Side chain changes in a minibinder against a Knr4/Smi1-like protein

The target, a Knr4/Smi1-like domain-containing protein from Bacilli: MWREFVTSISNEHYFKEPATKYEIDQIQKDLNVELPEELAGLLNETNGVFDNWNCPLIWSASQIVKDNLFFRNFDDYKDIYMPFDNLFFFSEAGNGDLFCYAILKNGNIEKNDIYVWNHEDDSRTWVAASLKQFIEGWLTDKIGV

The starting minibinder, 67 residues long: SEEDKKLLRKLKIYFPSGTPEDRGMTEEEAIEAMKKFEELKKNYPEFFKKKVSYKPVIKKLLEEIRQ

Computed backbone of the complex, before any changes:
Amino acid sequence: MWREFVTSISNEHYFKEPATKYEIDQIQKDLNVELPEELAGLLNETNGVFDNWNCPLIWSASQIVKDNLFFRNFDDYKDIYMPFDNLFFFSEAGNGDLFCYAILKNGNIEKNDIYVWNHEDDSRTWVAASLKQFIEGWLTDKIGV
Amino acid sequence: SEEDKKLLRKLKIYFPSGTPEDRGMTEEEAIEAMKKFEELKKNYPEFFKKKVSYKPVIKKLLEEIRQ
Repeated sequence: MWREFVTSISNEHYFKEPATKYEIDQIQKDLNVELPEELAGLLNETNGVFDNWNCPLIWSASQIVKDNLFFRNFDDYKDIYMPFDNLFFFSEAGNGDLFCYAILKNGNIEKNDIYVWNHEDDSRTWVAASLKQFIEGWLTDKIGV
Repeated sequence: SEEDKKLLRKLKIYFPSGTPEDRGMTEEEAIEAMKKFEELKKNYPEFFKKKVSYKPVIKKLLEEIRQ
């Protein structure tokens, strides 16, 4: 499914053991959000997706928790960026830009749309209609930063 | 220094959960690596216009500093 999908596009990525139920539950608990179905499905197959340089295409469950909390709580960013409470980061471009879902005012991720946060100007712009489209577009260079 | 603080803040953008303590680097090592990285990026901007992850580049510079 997800592992086969990625390997059908790229031979330069590798996988880990599935995230445990506990690790997935910790994301939802600590970030107070229900995971989108596609991302939950991917994490149930592999705890992140990584390239040959150990750069994550899809973050592990632990990185999702730690880095979302870091961005939400790091005081030094509050003078230069808008709040991150409505963004759910799960992937990185490698240059500082991050890919995310949008968390609605009700605390839920109700759209499959993927956005990119630009670290240089704090813009939050649409990138793809779904996780599947994002992965395909990123790995085929149709999506860039 | 104020310049050093800006470099550390940039490093935290590239390694948010990888603060110097989390990545096993000292603050001095982090500042030196970031200075070298910013010089490299300034001198070779075309190399950085592609999908080049900054993490492996900074890690390599850190390895060089530690030798």

The site on the target has an aromatic patch (Trp59, Phe70, Phe71, Tyr77), the acidic Asp67 and Glu92, and a loop running through Gly94, Asn95 and Gly96. The binder's first helix and the loop after it lie against the aromatic patch and Asn95 and Gly96. Binder residues 51 to 56, leading into the fourth helix, reach the target's Cys55, Glu92, Gly94 and the region around Trp138 and Asp141. All structures and binding effects here are inferred by computation, not measured.

The first variant changes binder Pro16 to Lys, Ser17 to Val, Tyr44 to Asn and Lys55 to Arg, and predicted binding is improved. Pro16 rests against the target's Asp67, Phe70 and Phe71, whereas Lys16 lies along Trp59, Asp67 and Phe71 and forms a salt bridge with Glu92. Val17 gives up the serine's hydrogen bonds to target Asp67 and only grazes Phe70. Arg55 preserves a salt bridge to Glu92, and position 44 has no steady contact either way.

Nearby, binder Arg9 gains contact with target Ile80, binder Lys12 pairs with Asp76 but leaves Phe70, and binder Ile13 meets Tyr81 but loses its backbone hydrogen bond to Tyr77. The gain cannot be assigned to any one change, and all four carry forward as the current lead.

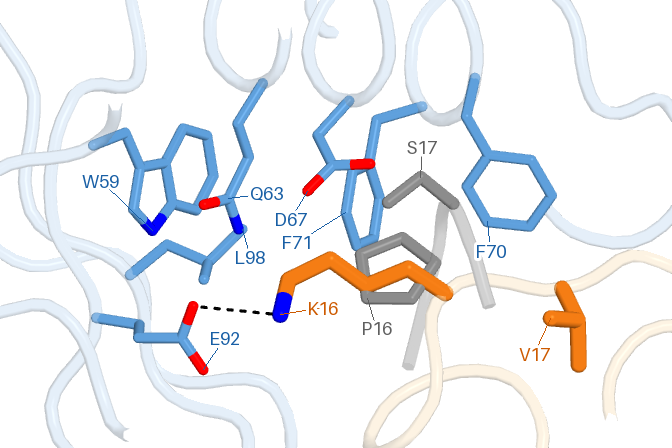
Pro16 to Lys and Ser17 to Val, with old side chains gray, new ones orange, and target residues including Trp59, Asp67, Phe70 and Glu92 blue. Dashes in these pictures mark polar contacts in a single prediction; the description keeps to bonds found in a majority of the models.

Changing binder Tyr54 to Arg is strongly disfavored by the calculation. Tyr54 makes a backbone-to-backbone hydrogen bond with target Gly94 and leans on Asn95, while the arginine variant has no reliable placement on the target. Arginine has the same backbone groups, so the loss suggests that the ring helps seat this part of the binder.

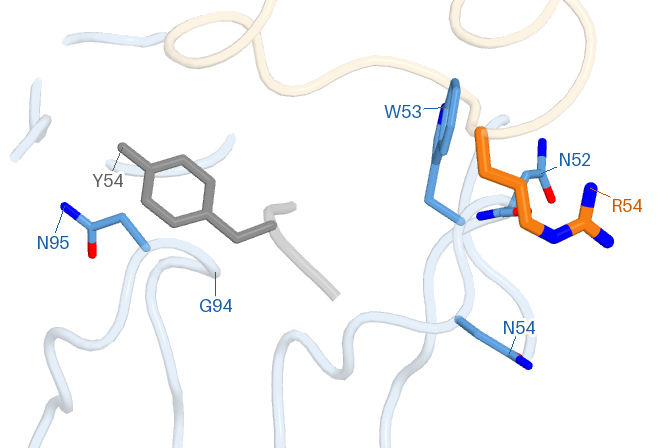
Tyr54 to Arg, overlaid on the earlier design's pose, near target Trp53, Gly94 and Asn95.

Binder Tyr14 to Ser is predicted to diminish binding sharply. The tyrosine covers target Asn95, Gly96 and His119, and with serine the binding mode becomes uncertain. A broad ring can lie against the backbone that a glycine leaves exposed, and serine is probably too small to span that surface.

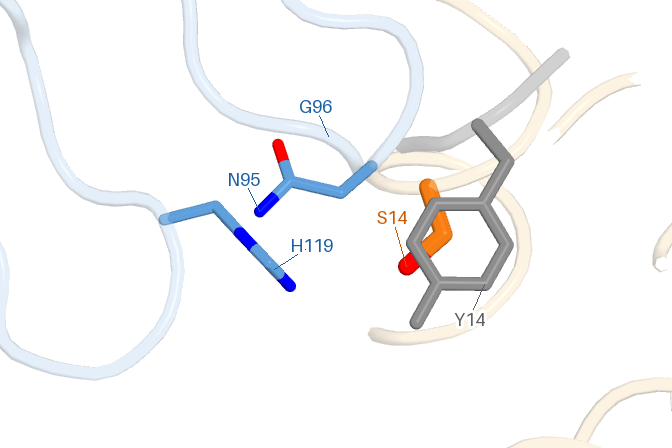
Tyr14 to Ser beside target Asn95, Gly96 and His119.

With binder Lys16 to Val, predicted affinity is much lower. Lysine offers a hydrocarbon stem to target Trp59 and Phe71 and a charged tip to Glu92. Short, branched valine has neither the reach nor the charge, which may be why no convincing complex emerges.

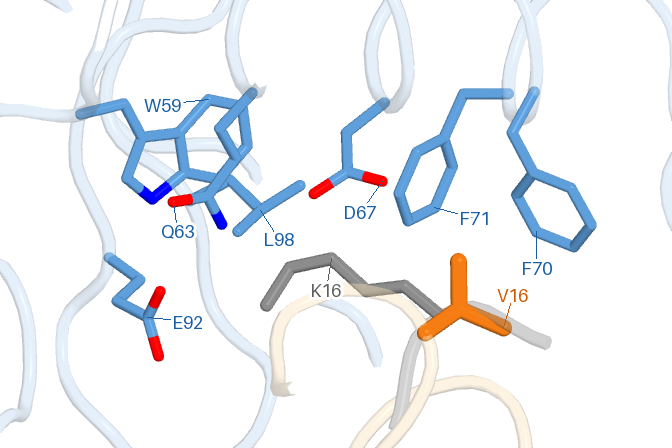
Lys16 to Val among target Trp59, Asp67, Phe71 and Glu92.

Changing binder Ser53 to His is favored by the calculation. Serine touches target Cys55, and histidine keeps that contact while also reaching Gly94. The larger ring plausibly fills space between these two target loops, right beside the backbone hydrogen bond made by binder Tyr54. His53 joins the current lead.

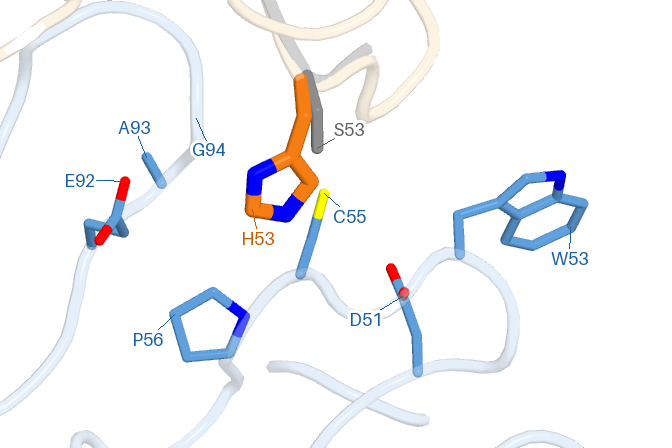
Ser53 to His with target Cys55, Pro56, Glu92 and Gly94.

With binder Thr19 to Pro, predicted binding is greatly reduced. Neither residue has a steady contact with the target, though binder Arg9 loses its contact with target Ile80. Proline restricts the backbone and might distort the loop that carries Lys16, but the contacts alone do not explain so large a drop.

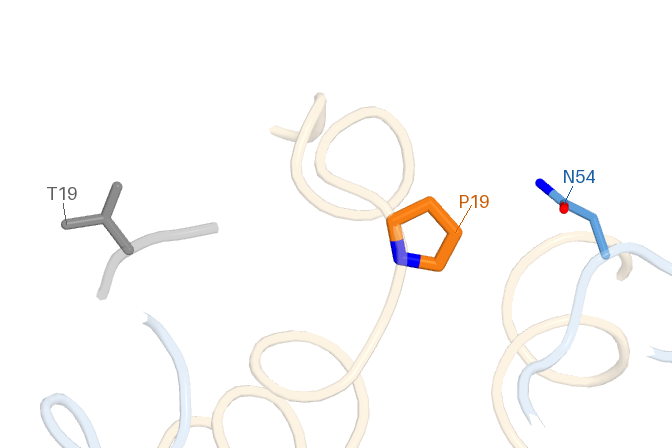
Thr19 to Pro near target Asn54, with the old binder overlaid on the new pose.

Binder Tyr54 to Arg comes up again, now alongside His53, and predicted affinity is far lower. The tyrosine's fit against target Gly94 and Asn95 again gives way to an uncertain placement. The extra packing from the neighboring histidine evidently does not make up for the missing tyrosine.

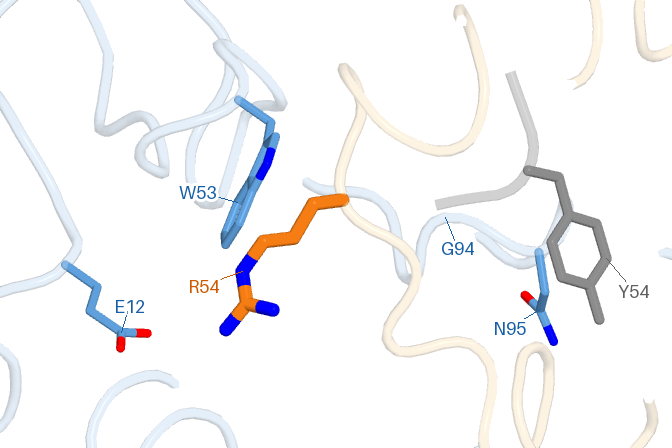
Tyr54 to Arg, superimposed on the earlier design's pose, with target Glu12, Trp53, Gly94 and Asn95.

The next variant combines binder Ile13 to Leu, Lys16 to Arg, Lys51 to Val and Arg55 to Met, and the calculation heavily disfavors it. In the current lead, Ile13 sits against target Tyr77, Gly96 and His119, while Lys16 and Arg55 both pair with Glu92. Lys51 pairs with target Asp141 and hydrogen bonds to the backbone of Trp138 and Ile143. The variant cannot be placed with confidence. Losing the charges at 51 and 55 is a plausible cause, but the altered shapes at 13 and 16 could matter too.

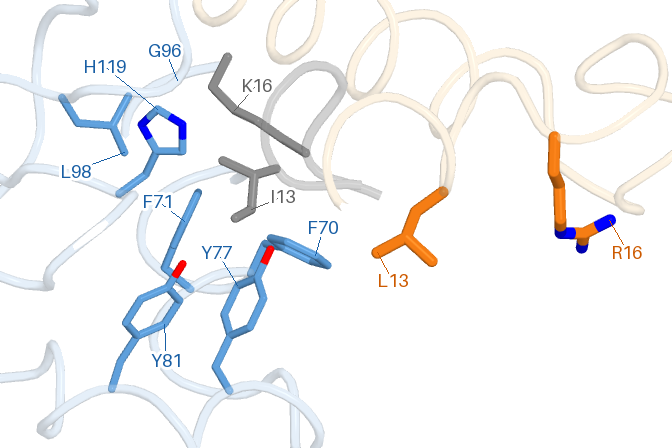
Lys16 to Arg and Ile13 to Leu, overlaid on the earlier design's pose, near target Phe71, Tyr77, Gly96 and His119.

Binder Asp22 to Glu leaves predicted binding essentially unchanged. This loop position keeps its negative charge and makes no lasting target contact in either form. Binder Ile13 picks up a contact with target Phe71 without apparent benefit, and the current lead keeps Asp22.

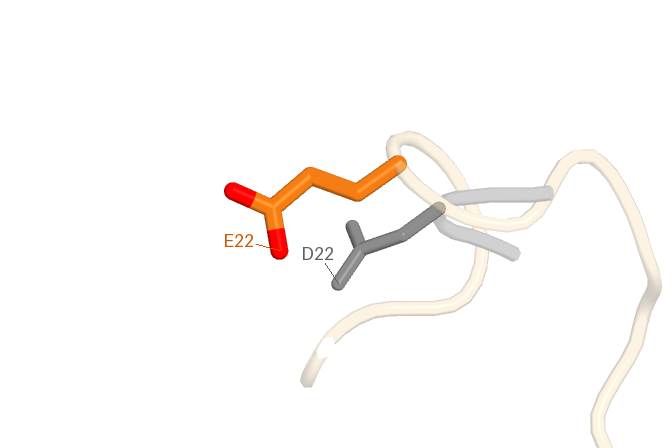
Asp22 to Glu, with no target residue close enough to be drawn.

Together, binder Arg9 to Lys, Ile13 to Phe, Val52 to Asn and Tyr54 to Gly are predicted to diminish binding severely. Beforehand, Arg9 rests on target Ile80, Ile13 fits against Tyr77, Gly96 and His119, and Val52 brushes Gly94 and Asn95, where Tyr54 also sits. Afterward there is no dependable bound arrangement. Glycine removes the ring at 54 and loosens the helix, and phenylalanine may crowd position 13, but the effects cannot be separated.

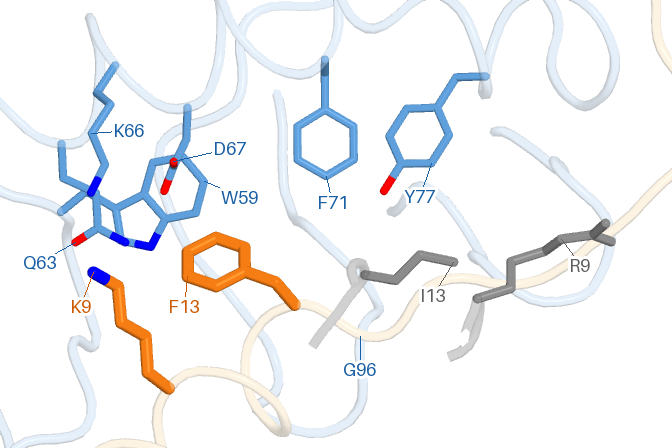
Ile13 to Phe and Arg9 to Lys with target Trp59, Phe71, Tyr77 and Gly96.

Binder Lys16 to Leu gives much lower predicted affinity. Leucine still contacts target Trp59, Asp67 and Phe71, but the salt bridge to Glu92 is gone, the binder shifts, and its Arg9 comes away from target Ile80. Since the local packing survives, this points to the charged tip as an important part of what lysine supplies, which also fits the valine result.

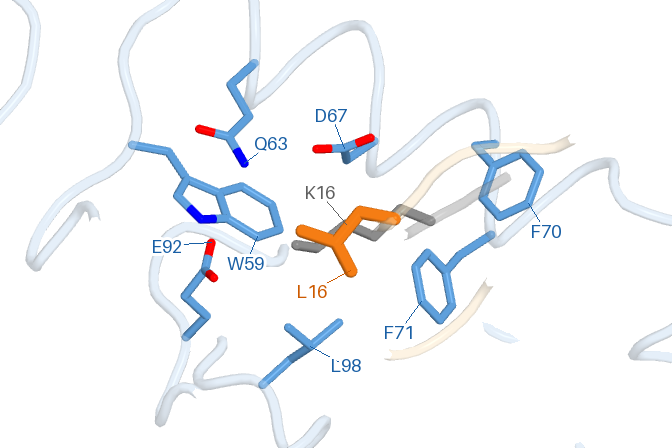
Lys16 to Leu among target Trp59, Asp67, Phe71 and Glu92.

With binder Lys12 to Met, predicted affinity is about the same. In the current lead, Lys12 only skims target Asp76 and Tyr77, so its earlier salt bridge has not persisted. Methionine makes similarly light contact with Phe70, Phe74 and Tyr77, while binder Ile13 loses touch with target Gly96. Position 12 appears peripheral, and the lysine stays.

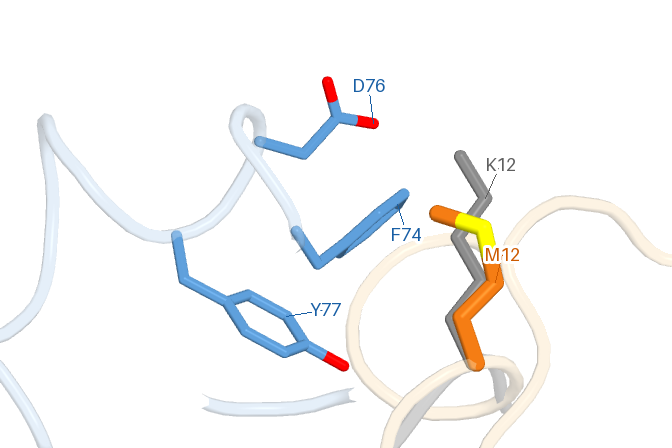
Lys12 to Met beside target Phe74, Asp76 and Tyr77.

Changing binder Lys16 to Ile is strongly disfavored by the calculation. The lysine's contacts with target Trp59, Asp67, Phe71 and Glu92 give way to a poorly defined complex. Like valine and leucine, isoleucine cannot form a salt bridge. It also shares valine's branching next to the backbone, which may be why leucine alone of the three retains a defined pose.

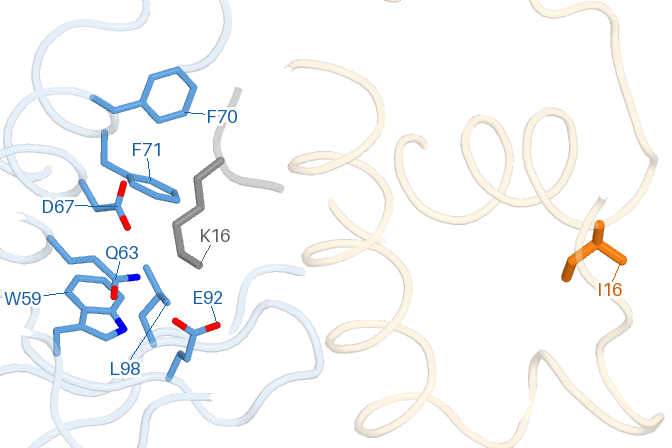
Lys16 to Ile, overlaid on the earlier design's pose, with target Trp59, Asp67, Phe71 and Glu92.

For binder Lys51 to Tyr, predicted binding is sharply reduced. Lysine lies against target Trp138, pairs with Asp141, and donates hydrogen bonds to the backbone of Trp138 and Ile143. Tyrosine manages only a glancing contact with Trp138, the binder moves, and its Pro56 leaves target Cys55. A compact ammonium group can serve several oxygen atoms at once, which a bulky, neutral phenol is unlikely to reproduce.

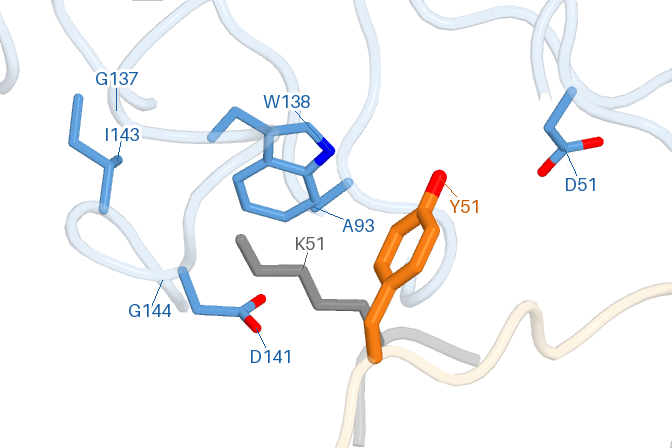
Lys51 to Tyr near target Trp138, Asp141, Ile143 and Gly144.

Binder Tyr54 to Thr is predicted to diminish binding greatly. Where tyrosine holds against target Gly94 and Asn95, the threonine variant yields no trustworthy pose. A long charged residue and a small polar one both fare poorly here, suggesting that the flat ring is what suits this loop.

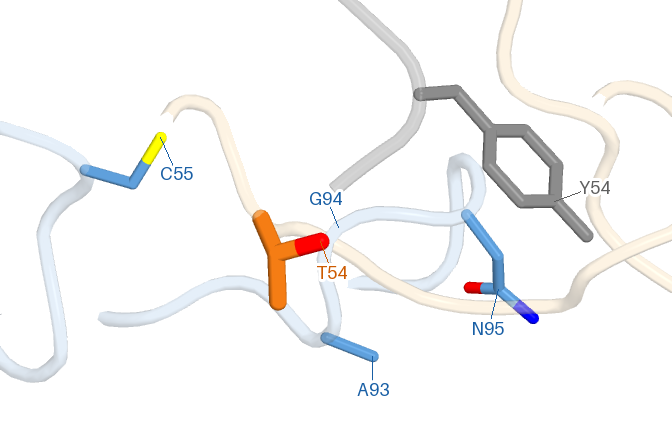
Tyr54 to Thr, superimposed on the earlier design's pose, with target Cys55, Ala93, Gly94 and Asn95.

Another variant changes binder Ile13 to Gln, Lys16 to Phe, Phe48 to Leu and His53 to Ser, and its predicted affinity is far lower. It puts a polar group where Ile13 meets target Tyr77, removes Lys16's charge from beside Glu92, and undoes the change that brought position 53 to Gly94. Phe48 has no steady target contact, though it could support the binder's fold. The complex is too uncertain to interpret, and no single change can take the blame.

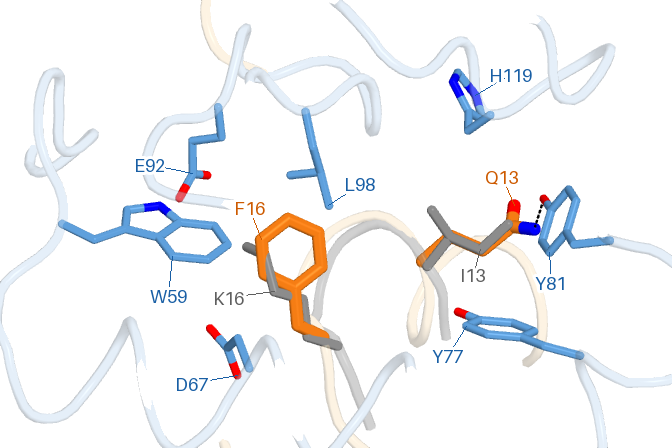
Lys16 to Phe and Ile13 to Gln with target Trp59, Tyr77, Glu92 and His119.

Binder Asp4 to Tyr is predicted to boost binding. Neither residue makes steady contact with the target from this spot early in the first helix, so the contacts do not explain the gain. An indirect effect on that helix is possible. Tyr4 joins the current lead.

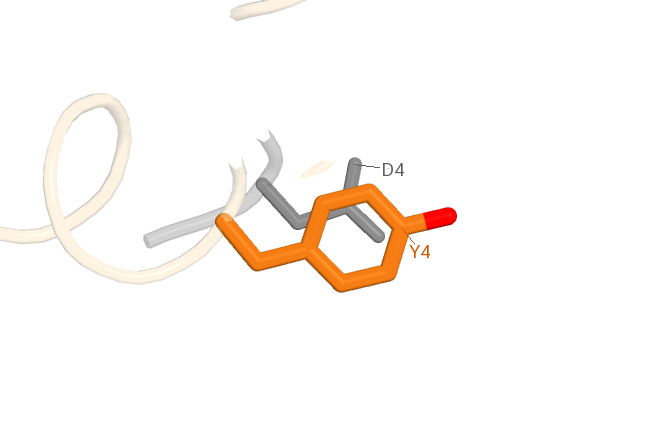
Asp4 to Tyr, with no target residue near enough to be drawn.

The best design overall carries Asp4 to Tyr, Pro16 to Lys, Ser17 to Val, Tyr44 to Asn, Ser53 to His and Lys55 to Arg. Its predicted binding is greatly improved over the start, and its interface is modelled with confidence.

Its sequence: SEEYKKLLRKLKIYFKVGTPEDRGMTEEEAIEAMKKFEELKKNNPEFFKKKVHYRPVIKKLLEEIRQ

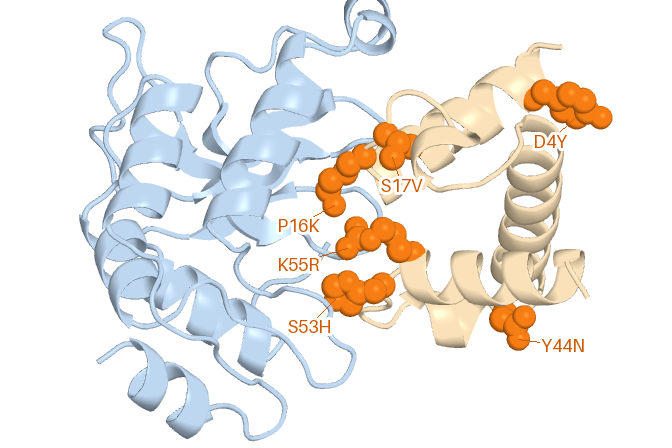
The whole final complex, with the target pale blue, the binder pale orange, and side chains that differ from the start as orange spheres.

For this target, the predictions favor long, positively charged side chains at the acidic spots. Binder Lys16 crosses target Trp59 and Phe71 to reach Glu92, binder Arg55 pairs with the same glutamate, and binder Lys51 engages Asp141 and the nearby backbone. Along the target loop from Gly94 to Gly96 they favor rings, namely binder Tyr14, His53 and Tyr54. The modelled interface is completed by binder Ile13 on target Tyr77 and His119, Arg9 on Ile80 with a hydrogen bond to Tyr81, and Pro56 on Cys55, although these three positions and 55 are never varied alone.

Methionine at binder position 12 and glutamate at 22 appear tolerated, and tyrosine at 4 is favored for reasons that remain unclear. The predictions argue against hydrophobic replacements for Lys16, even with aromatic neighbors on the target, and against tyrosine at 51, proline at 19, or giving up the rings at 14 and 54.